The target was a nitroreductase from Mycobacteriales.

Target sequence: MAEKQTPFFISKIAKYLLKPMSQSNSWLYRRTGGRVMGSLGGRDLCLLTTIGRKSGQERTQALLYVADGDDVLLVAAQGGLPKNPMWLLNLRADPHVRIQRGPTTMPMIAHEVDDAERAELWPRLVKHYSGWGQYQSWTDRVIPVVRCTPA

Starting nanobody (VHH), numbered sequentially along the chain: QVQLVESGGGSVQAGGSLRLSCAASGKTLSGLVIGWFRQAPGKEREGVAALSSVIGLTYYADSVKGRFTVSLDNAKNTVYLQMNSLKPEDTALYYCAAGPDPDSLSLYPEYYDYWGQGTQVTVSA

All structures were predicted and all outcomes came from scoring the modelled interface, with nothing confirmed by experiment.

The first trial changed L to S at position 105, in the nanobody's CDR3, and the variant was predicted to bind worse than the starting design, which remained the reference. L105 had formed a main-chain hydrogen bond with target A62, on a strand, whereas the serine variant could not be placed reliably. Serine offers the same backbone groups, so leucine may have helped to hold the loop in shape for that bond.

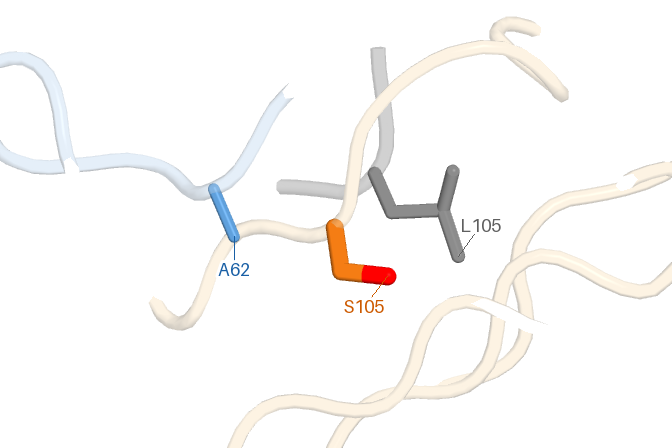
The change from L to S at position 105 is shown with target A62, with the old side chain gray, the new one orange and the target blue. Throughout, dashed lines are the polar contacts of just the one model drawn; some don't hold up in repeat predictions, and the text doesn't count them.

A change from I to F at position 55, in CDR2, ranked lower than the reference. I55 had rested against target L64 and Y129, and with phenylalanine the binding geometry became uncertain. Both side chains are hydrophobic, which suggested that the ring was the wrong size or shape for this spot.

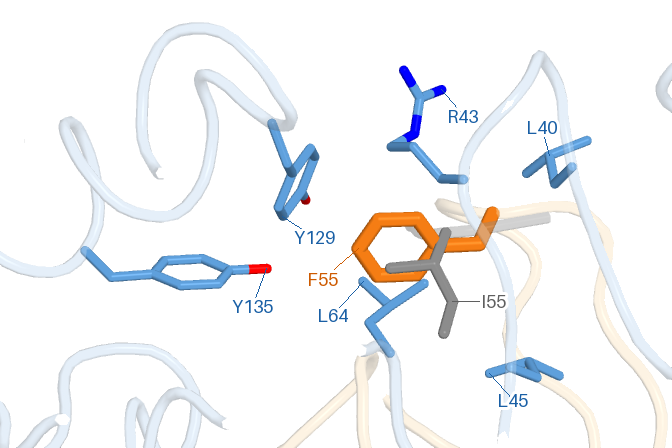
The change from I to F at position 55 is shown with target residues including L45, L64, Y129 and Y135.

With V to F at the neighbouring position 54, the modelled interaction got weaker. V54 had only grazed target Y129 and Y135, and the variant yielded no dependable complex. The nearby tyrosines may have left too little room for another ring.

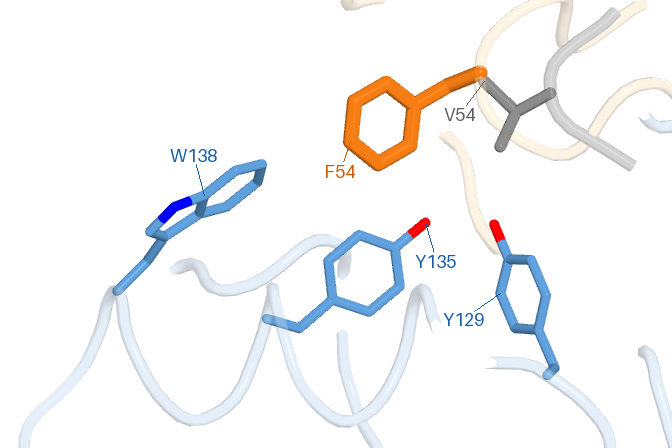
The change from V to F at position 54 is shown with target Y129, Y135 and W138.

Changing S to R at position 104, in CDR3, was inferior by the score. S104 had made slight contact with target Q61, A62, L63 and W87, and the arginine variant had no well-defined position on the target. A long, charged side chain was probably hard to accommodate so close to the target strand.

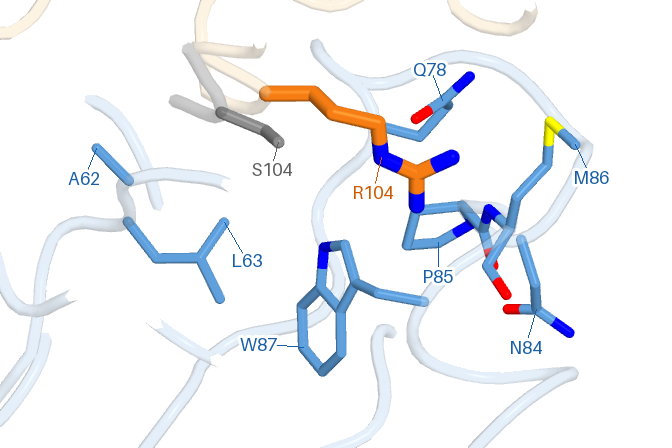
The change from S to R at position 104 is overlaid on the earlier pose, with target residues including A62, L63, M86 and W87.

After a change from D to L at position 103, also in CDR3, predicted binding was much stronger. D103 had formed a hydrogen bond with target W132. In a shifted pose, L103 nestled against target L64, Y129, W132 and Y135 and made a main-chain hydrogen bond with L64, while binder L57 gained contact with target D44. This largely aromatic patch probably suited leucine better than a carboxylate, which is costly to remove from water. The variant became the reference.

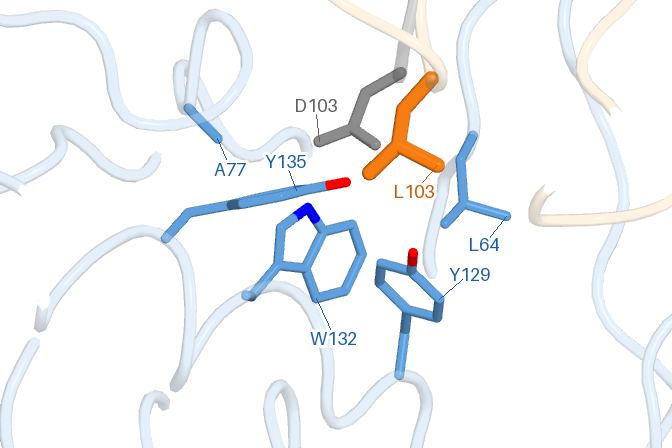
The change from D to L at position 103 is shown with target L64, A77, Y129, W132 and Y135.

The next trial changed S to D at position 53, in CDR2, and ranked lower than the new reference. Neither residue touched the target consistently, although the pose moved. The contacts did not explain the loss.

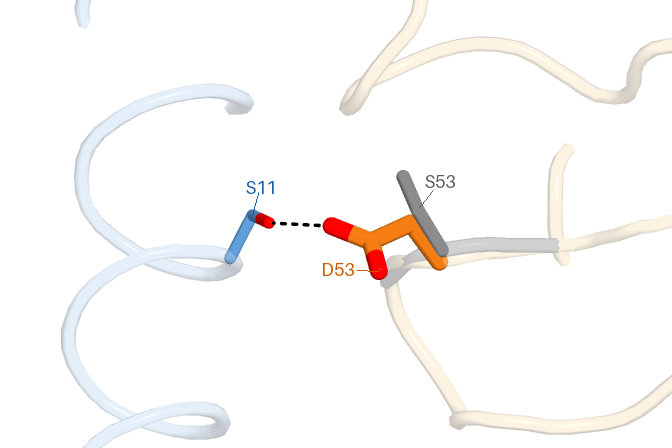
The change from S to D at position 53 is overlaid on the new pose, with target S11.

A variant with L to P at position 32, in CDR1, was predicted to bind much worse. L32 had no stable contact with the target, yet the proline variant could not be positioned with confidence. The effect was presumably indirect, since proline restricts the backbone and removes an amide hydrogen that a fold may need.

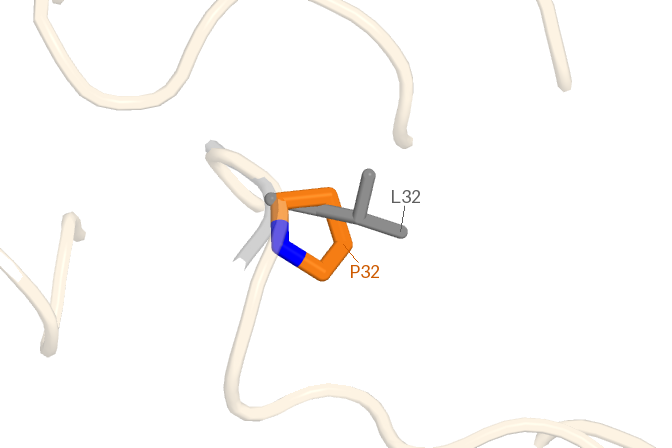
The change from L to P at position 32 is overlaid on the earlier pose, with no target residue near enough to draw.

Changing S to A at position 104 made the modelled interaction weaker. In the reference carrying L103, S104 was hydrogen bonded to target Q61. Alanine only brushed target Q61, A62 and L63, and the pose shifted. Together with the arginine result, this suggested that the position called for a side chain both small and polar.

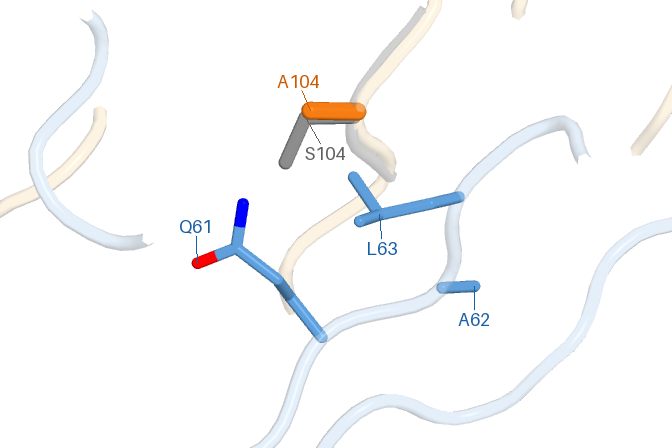
The change from S to A at position 104 is overlaid on the new pose, with target Q61, A62 and L63.

A change from E to N at position 110, in CDR3, was far inferior by the score. E110 had formed a salt bridge with target R59 and lain against target M86, and without it no reliable binding mode emerged. Asparagine is shorter and neutral, so loss of the charge pair was a likely cause.

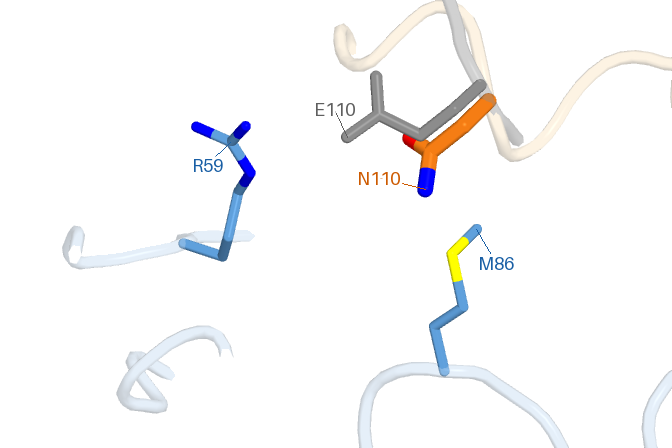
The change from E to N at position 110 is overlaid on the earlier pose, with target R59 and M86.

With L to P at position 29, in CDR1, the nanobody was predicted to bind better. L29 had no persistent partner, whereas P29 lay against target W138 in a shifted pose. Binder S30 also gained contact with target G79 and a backbone hydrogen bond to target Y135. In exchange, binder L103 lost contact with target Y135, binder E110 lost contact with target M86, and binder Y111 lost its hydrogen bond to target Q61. Proline may have set CDR1 in a shape whose new contacts outweighed these losses. The design with P29 and L103 became the reference.

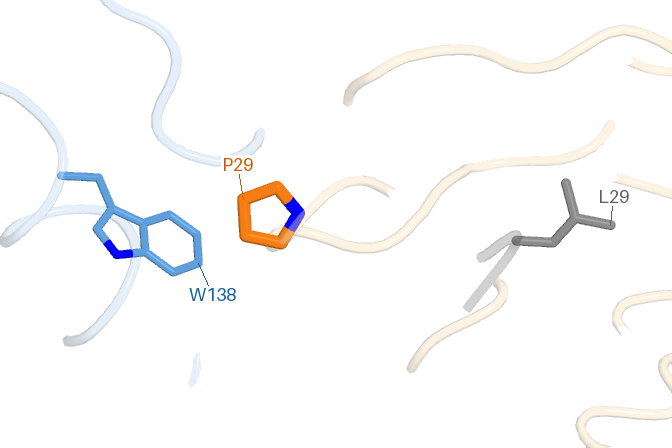
The change from L to P at position 29 is overlaid on the new pose, with target W138.

The change from L to P at position 32 was then repeated on this reference, and it ranked far lower. Unlike the leucine, P32 reached target F9, but the pose moved, breaking the hydrogen bond from binder S30 to target Y135 and separating binder I55 from target Y129. A large loss in both backgrounds suggested that the backbone here tolerated proline poorly, in contrast to position 29.

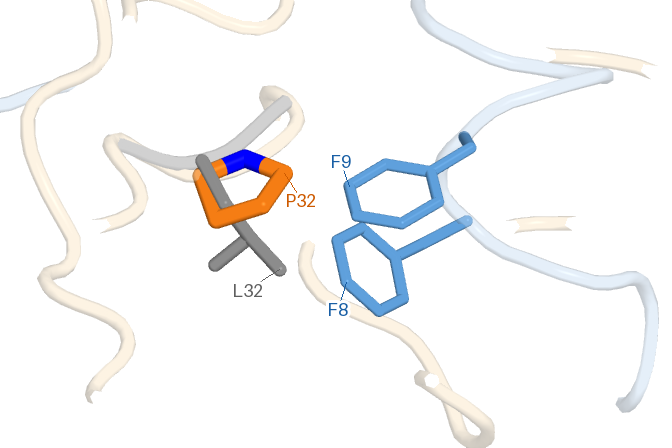
The change from L to P at position 32 is overlaid on the new pose, with target F8 and F9.

After a change from E to I at position 110, predicted binding was much weaker. The reference still had the salt bridge from E110 to target R59, and the isoleucine variant gave no trustworthy placement. Neither a polar nor a hydrophobic neutral residue had made up for glutamate, which pointed to its negative charge as the important feature.

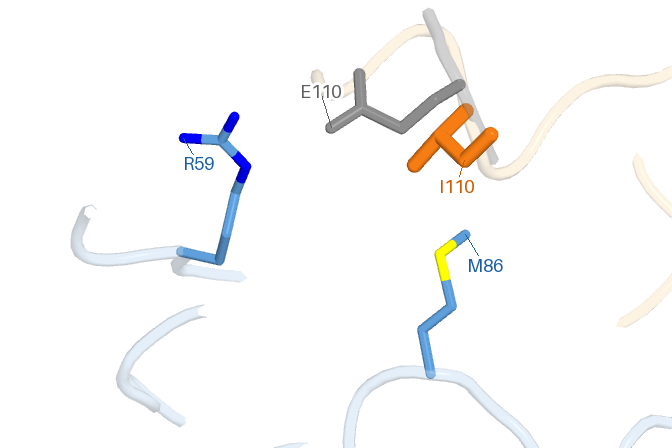
The change from E to I at position 110 is overlaid on the earlier pose, with target R59 and M86.

Changing Y to D at position 111, in CDR3, was superior by the score. Y111, already without its hydrogen bond to target Q61, had leaned on target M86. D111 instead formed a salt bridge with target R59 as the pose adjusted. An arginine can engage more than one carboxylate, and an acid next to binder E110 was apparently worth more than the aromatic contact. D111 was carried forward with P29 and L103 as the reference.

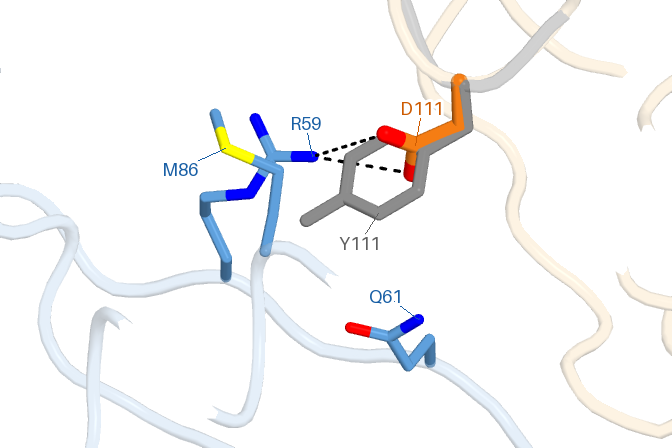
The change from Y to D at position 111 is overlaid on the new pose, with target R59, Q61 and M86.

With G to S at position 31, in CDR1, the modelled interaction got much weaker. G31 had lightly touched target T6 and I10. Serine kept no regular contact, the pose changed, and binder S30 came away from target G79. Glycine may have allowed a backbone turn or a close approach that serine could not.

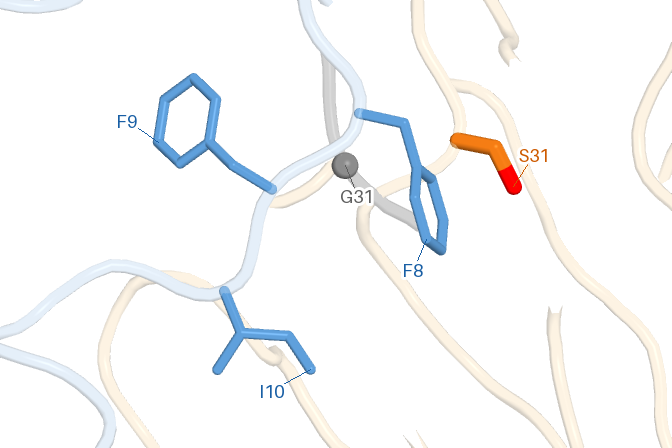
The change from G to S at position 31 is shown with target F8, F9 and I10.

A change from L to A at position 57, in CDR2, left predicted binding essentially unchanged. A57 kept leucine's contact with target L45 and added target G38. Binder T58 gained a main-chain hydrogen bond with target M37, binder Y59 reached target V36, and binder I55 traded target Y129 for L45. These rearrangements seemed to offset the smaller side chain, and the reference kept L57.

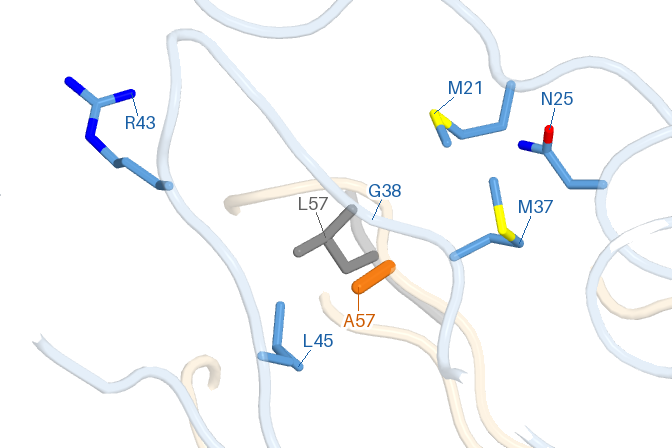
The change from L to A at position 57 is shown with target residues including M37, G38 and L45.

The best design overall combined L to P at position 29, D to L at position 103 and Y to D at position 111. It was predicted to bind much better than the starting nanobody, and its interface was modelled with confidence.

Final sequence: QVQLVESGGGSVQAGGSLRLSCAASGKTPSGLVIGWFRQAPGKEREGVAALSSVIGLTYYADSVKGRFTVSLDNAKNTVYLQMNSLKPEDTALYYCAAGPDPLSLSLYPEDYDYWGQGTQVTVSA

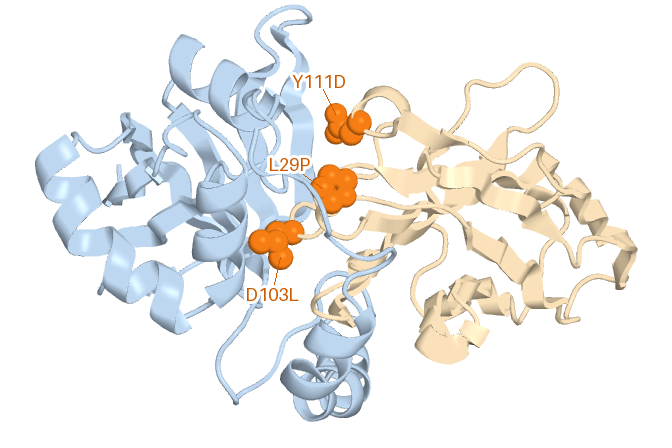
The whole final complex is shown with the target pale blue, the binder pale orange and the side chains that differ from the start as orange spheres.

Taken together, the predictions favored an interface centred on CDR3, running along the target strand from R59 to L64. They favored a hydrophobic side chain at binder position 103, facing target L64, Y129, W132 and, once more in the final model, Y135. They also favored a small hydrogen-bonding residue at 104 for target Q61, leucine over serine at 105 opposite target A62, and acids at both 110 and 111 for target R59. Binder Y108 contacted the same strand but was never varied.

Outside CDR3, the predictions favored moderately sized aliphatic residues at binder positions 54 and 55. In the final model V54 met target I10, and I55 met target L18 and Y129, while position 57 accepted either leucine or alanine. In CDR1 they favored glycine at 31 and proline at 29, although the proline's final contact was a backbone hydrogen bond to target T6 rather than packing against W138, so its benefit may have lain in loop shape. The substitutions to avoid in the binder, by these predictions, were phenylalanine at 54 or 55, arginine or alanine at 104, neutral replacements at 110, and serine at 31, proline at 32 or aspartate at 53, where the original residues mattered despite little or no direct contact when tested.